Reshaping a nanobody against rat kininogen-1

The surface this nanobody covers lies on a cystatin-type domain of rat kininogen-1, where helices, a strand and nearby loops present a mix of hydrophobic, polar and charged side chains.

Target sequence: CNDESLFQAVDTALKKYNAGLKSGNQFVLYQVTEGTKKDGSKTFYSFKYQIKEGNCSVQSGFAWQDCDFKDAEEAATGECTATLEKRRNNKFSIATQICNITPGK

Starting nanobody sequence: EVQLVESGGGLVQAGGSLRLSCAASGFAFAFANVGWYRQAPGKQRVVVASIVDYFKTDYPDSVKGRFTISRDNAKNTVYLQMNSLKPEDTAVYYCAKLFIDDYEPSHWGQGTQVTVSS

The predicted pose of the binder on its target:
Amino acid sequence: CNDESLFQAVDTALKKYNAGLKSGNQFVLYQVTEGTKKDGSKTFYSFKYQIKEGNCSVQSGFAWQDCDFKDAEEAATGECTATLEKRRNNKFSIATQICNITPGK
Amino acid sequence: EVQLVESGGGLVQAGGSLRLSCAASGFAFAFANVGWYRQAPGKQRVVVASIVDYFKTDYPDSVKGRFTISRDNAKNTVYLQMNSLKPEDTAVYYCAKLFIDDYEPSHWGQGTQVTVSS
């Protein structure tokens, strides 16, 4: 799915995930592995995405797009599944999001 | 690590065309802001094309209508199509990854020389 809204949904999901972290480094998107769109009276985007620990503190003020990956052997990794509802003006509400994190060495 | 590798530069006669390519790695390419800059001898590096906010393109007046930026997310590659080239377009062309909020360059490629002869 190459819908512009899918990119915006993934961005929203990861930004929300990072905003919930109290300490440590932000996670950075590695790839989106599955994505579907369901149109009806409401529009939902469901997707899976992989993340890796970046080199920016969660308190740095950087968006995840501006944060580089931490060294591969040291970086924590994650697998996330999310469903977001598309709202007006290209905004999204998170219906579900679960991330499973594997710590780095 | 972020890597940007430009190719496609060369010598071309005025009025001609070139297509530059920039192979990107080390970041989520489809979600990044990217741009093309150029630096003529003795001058500052200046923007000639950008893609920001996923799909929004922008060009300075000096190249608008002649240059087109595009990207292929499947190949992690950004392109600059340069048409109707002029001698004043002679420069080293650089690909850049841009910060998401202020669109300033955060990472640069090595550059590729474009020379436009009269």

All structures and outcomes here are computed, not measured. Residues are numbered sequentially along each chain, rather than by an antibody scheme. Each mutant is built on the running best, initially the starting nanobody.

Problem: I100S puts a small polar serine in the binder's CDR3. The starting design has no reliable pose, so the isoleucine's contacts are unknown. Does this replacement weaken predicted binding?

Solution: Not weaker, just about equivalent. The pose remains uncertain, and I100 stays.

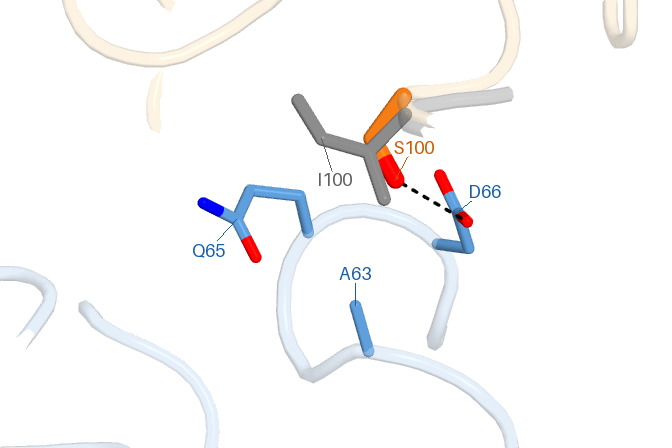
I100S with target A63, Q65 and D66, showing the old side chain in gray, the new in orange and target residues in blue. Dashes in these pictures mark polar contacts in a single prediction; the text follows the consensus of the predictions, so the two can differ.

Problem: I100L exchanges the same isoleucine for its isomer, leucine. Should I expect a boost in binding?

Solution: No, expect a decline. Neither version is placed with confidence, so contacts cannot explain the difference.

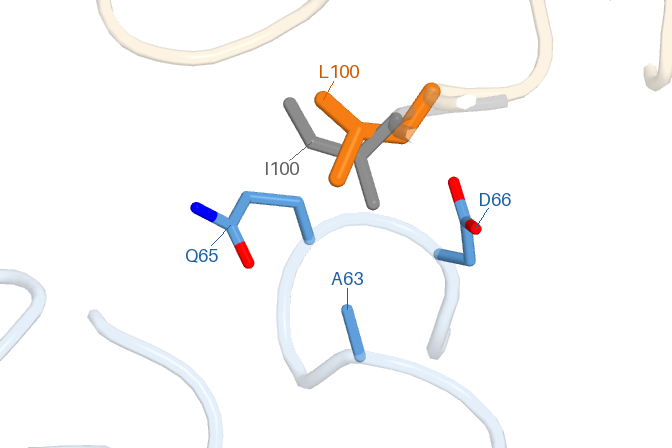
I100L with target A63, Q65 and D66.

Problem: Y54W enlarges an aromatic residue in the binder's CDR2, whose partners are also unknown. Can I order it without worrying about losing binding?

Solution: No, predicted binding drops. There is no dependable pose to say why, and Y54 stays.

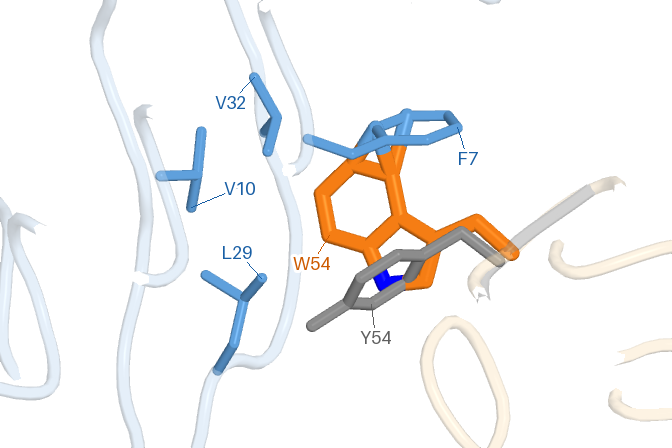
Y54W, with the old binder laid onto the new pose, beside target F7, V10, L29 and V32.

Problem: F31L trades a ring in the binder's CDR1, its contacts still undefined, for a smaller aliphatic group. Is that a help, a hindrance or neither?

Solution: A hindrance to predicted binding. Lost hydrophobic surface may matter, but the model is too uncertain to show it.

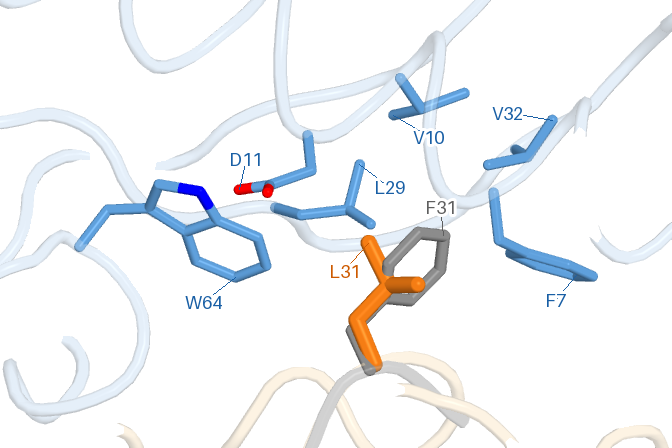
F31L with target F7, V10, D11, L29, V32 and W64.

Problem: I100W puts a broad indole ring in place of the binder's CDR3 isoleucine. Where does this mutant land relative to the running best?

Solution: Above it in predicted binding, and I100W is carried forward. A confident pose emerges, with W100 resting against target A63 and Q65 and its backbone hydrogen bonding to target D66. The flat ring probably offers a packing surface that isoleucine, leucine and serine lack.

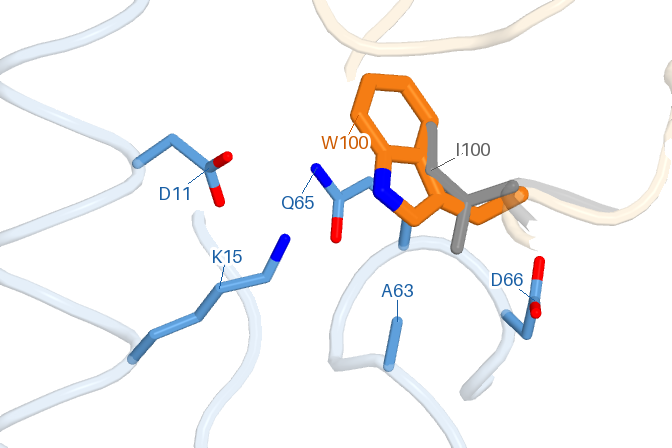
I100W with target D11, K15, A63, Q65 and D66.

Problem: A28W greatly enlarges a binder CDR1 alanine that touches target W64. Could you tell me whether it makes a weaker binder?

Solution: Not weaker; the prediction is much the same. W28 lies against target Y30 and Q31 and hydrogen bonds to the backbone of target L29. Binder F55 and D101 gain contacts, while binder F31, Y54 and K97 lose some. The changes seem to cancel, and the replacement is not kept.

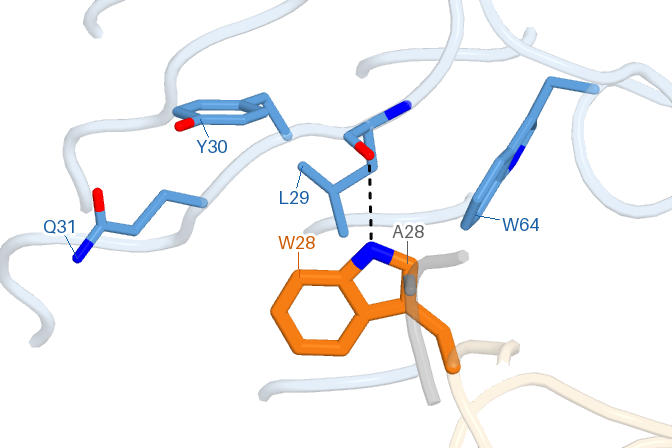
A28W with target L29, Y30, Q31 and W64.

Problem: Y54L removes a binder tyrosine that packs against target F7, Q8 and D11 and hydrogen bonds to D11. Should I expect it to boost binding?

Solution: No, expect a steep decline. The model no longer settles on a pose. Leucine has neither ring nor hydroxyl, so it probably gives up both flat packing and the hydrogen bond.

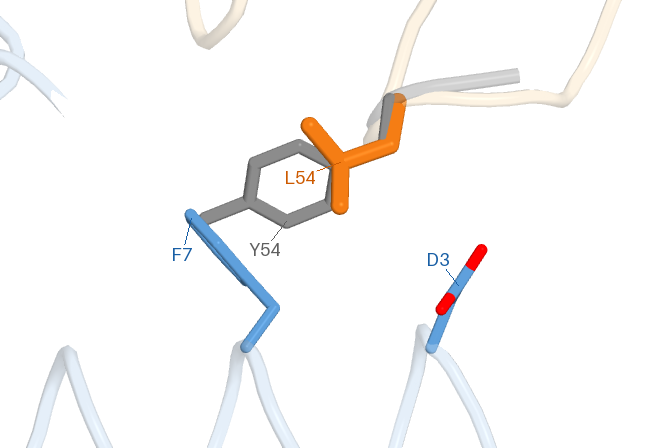
Y54L, with the old binder laid onto the new pose, beside target D3 and F7.

Problem: K97Q changes a binder CDR3 lysine that hydrogen bonds to the backbone of target Q65. Can I order it without fear of losing binding?

Solution: No, predicted binding falls sharply, and the pose becomes unreliable. Glutamine can donate hydrogen bonds too, but it is shorter and neutral, suggesting that reach or positive charge matters here.

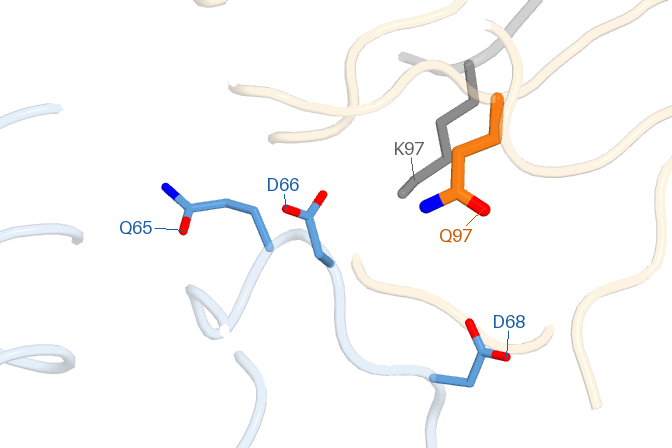
K97Q with target Q65, D66 and D68.

Problem: W100Y substitutes tyrosine for the binder tryptophan that lies on target A63 and Q65 and bonds through its backbone to target D66. What is your verdict: help, hindrance or neither?

Solution: A hindrance, by prediction, and confidence in the pose is lost. An aromatic ring alone is evidently not enough. Tyrosine's hydroxyl may be poorly accommodated, though no contacts confirm this.

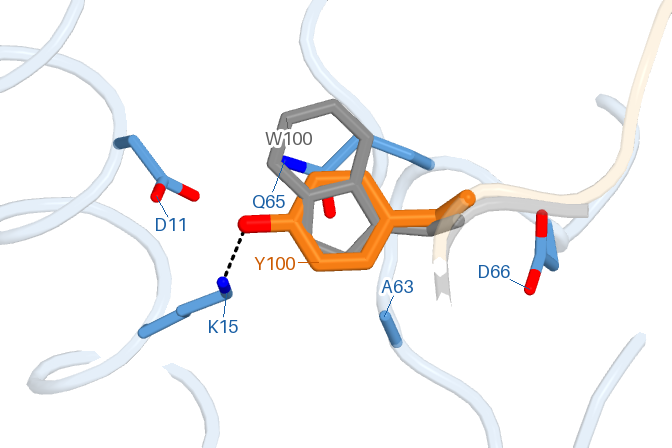
W100Y with target D11, K15, A63, Q65 and D66.

Problem: F55D puts aspartate in the binder's CDR2, where phenylalanine leans on target E4. Where does the mutant land against the running best?

Solution: Above it in the prediction, so F55D joins I100W. D55 only grazes target E4, another acid, and the contacts do not explain the gain. Perhaps a small polar residue suits this spot better than a greasy ring.

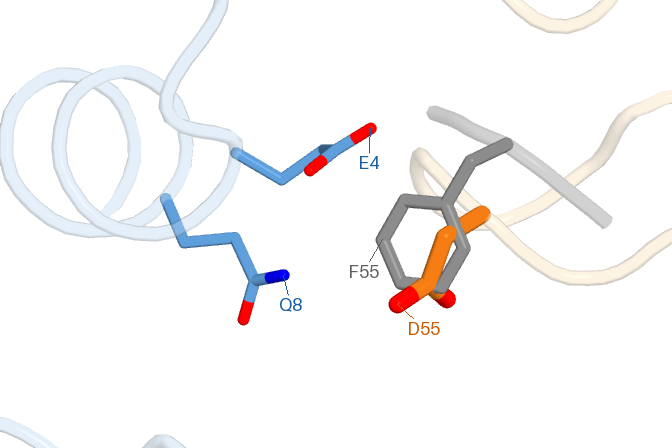
F55D with target E4 and Q8.

Problem: A28L lengthens the binder alanine that touches target W64. I was wondering, does this make a weaker binder?

Solution: Not weaker; it is predicted to be far stronger, in fact, and A28L is carried forward. L28 contacts both L29 and W64 of the target. Binder D55 also gains a hydrogen bond to target N90, and the backbone of binder D101 gains one to target D66. Leucine plausibly fills a hydrophobic space that alanine underfills, whereas tryptophan leaves W64 behind.

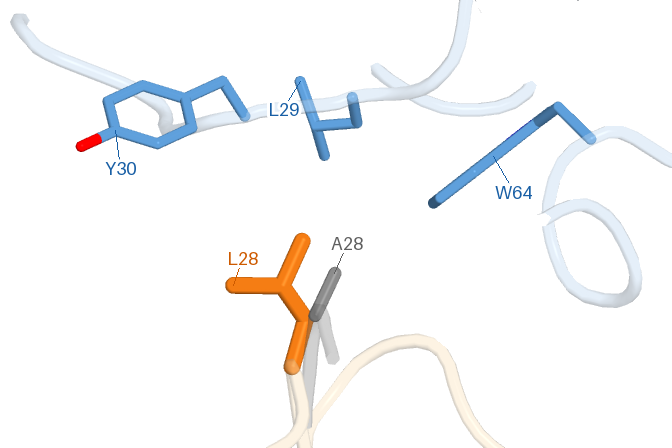
A28L with target L29, Y30 and W64.

Problem: F31H alters the binder ring nestled among target F7, V10, L29, V32 and W64. Should I expect better binding?

Solution: No, expect a large decline. H31 keeps those neighbours except V32. Binder Y54 loses its hydrogen bond to target D11, although binder D55 gains one to target Q8. A smaller, polar ring probably suits this oily patch poorly, and the earlier leucine result also points to a need for phenylalanine's size and shape.

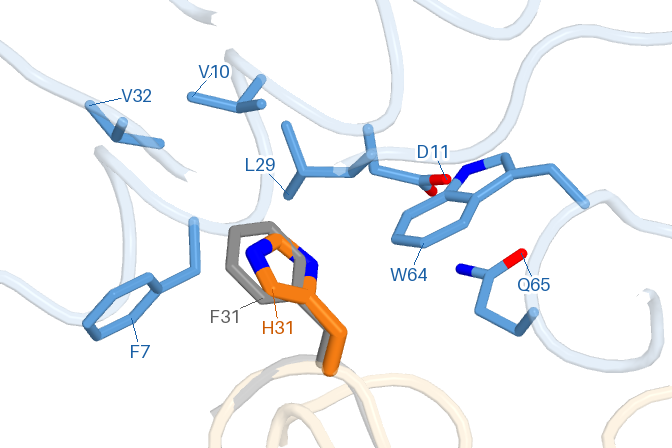
F31H with target F7, V10, D11, L29, V32, W64 and Q65.

Problem: W100F shrinks the binder ring lying on target A63 and Q65. Can I order it without worrying about losing binding?

Solution: Yes, predicted binding holds about steady, though the running best keeps W100. F100 preserves that packing and the backbone bond to target D66. Binder R71 and N73 gain polar contacts with target E4, and binder D101 meets target A63, while binder L28 loses target W64. Phenylalanine's adequacy hints that tyrosine's trouble is its hydroxyl, although the two are tested in different backgrounds.

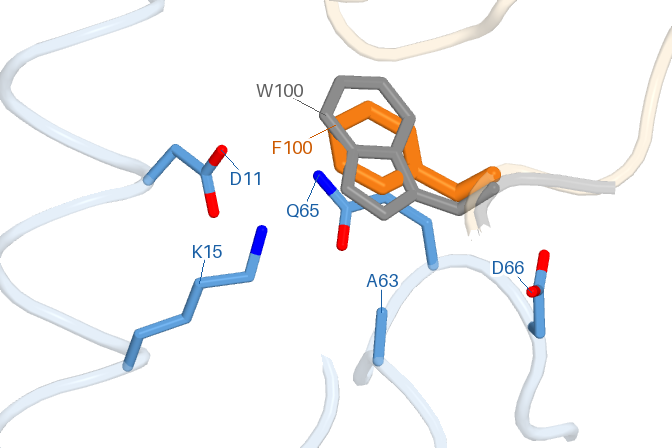
W100F with target D11, K15, A63, Q65 and D66.

Problem: A30Y adds a large ring where a binder CDR1 alanine touches target F7. Is it a help, a hindrance or neither for binding?

Solution: A major hindrance in the prediction. The tyrosine touches target E4, F7 and Q8 and hydrogen bonds to Q8, and binder F31 picks up target D11. However, binder L28, F31 and Y54 lose their contacts with target W64, V32 and F7, respectively. The extra bulk probably pries apart more valuable hydrophobic packing.

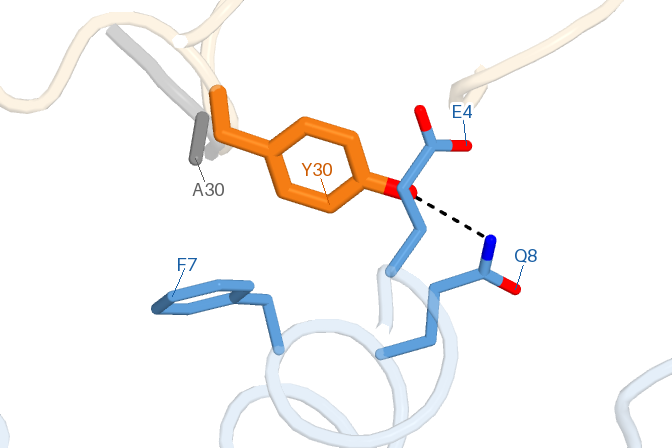
A30Y with target E4, F7 and Q8.

Problem: Y54T shortens the binder tyrosine that now packs against target F7, Q8 and D11 and hydrogen bonds to target D11 and Q65. Where does it land relative to the running best?

Solution: Far below it in predicted binding, without a trustworthy pose. Threonine has a hydroxyl but probably cannot reach the same partners. Taken with tryptophan and leucine, this suggests that the site favors tyrosine's ring and hydroxyl together.

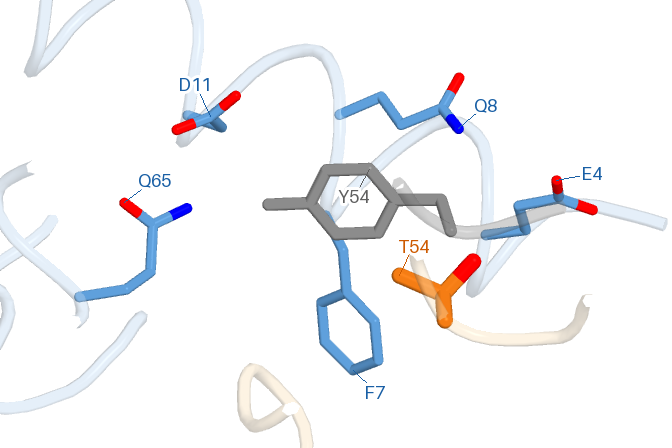
Y54T with target E4, F7, Q8, D11 and Q65.

The best design overall carries A28L, F55D and I100W. It has a confidently modelled interface and is predicted to bind far better than the starting nanobody.

Final sequence: EVQLVESGGGLVQAGGSLRLSCAASGFLFAFANVGWYRQAPGKQRVVVASIVDYDKTDYPDSVKGRFTISRDNAKNTVYLQMNSLKPEDTAVYYCAKLFWDDYEPSHWGQGTQVTVSS

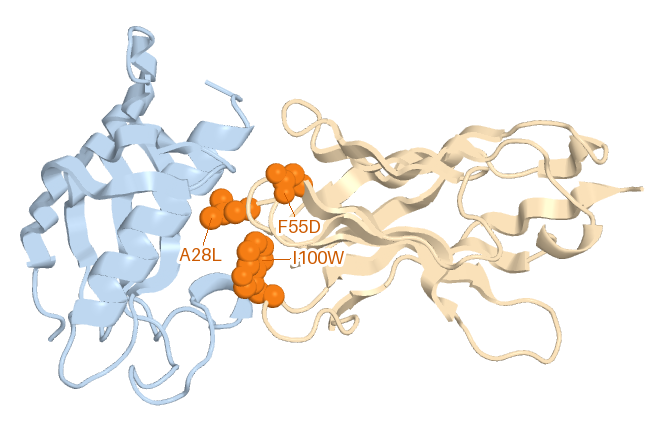
The final complex, with the target in pale blue, the binder in pale orange and the side chains changed by A28L, F55D and I100W as orange spheres.

Against this target, the predictions favor a close hydrophobic fit between CDR1 and target F7, V10, L29, V32 and W64. In the binder, that means phenylalanine at 31, a medium aliphatic side chain such as leucine at 28, and a small residue at 30. In CDR2 they favor tyrosine at 54, which packs on the target helix and hydrogen bonds to target D11 and Q65, and aspartate over phenylalanine at 55. In CDR3 they favor tryptophan or phenylalanine at 100, lying on target A63 and Q65. Lysine is preferred to glutamine at binder position 97, although it is not among the final design's contacts.

The binder changes to avoid, by the same predictions, are a smaller or more polar residue at 31, a bulky ring at 30, loss of the tyrosine at 54, and aliphatic or hydroxyl-bearing side chains at 100. New contacts appear to bring no benefit when they cost the central hydrophobic packing.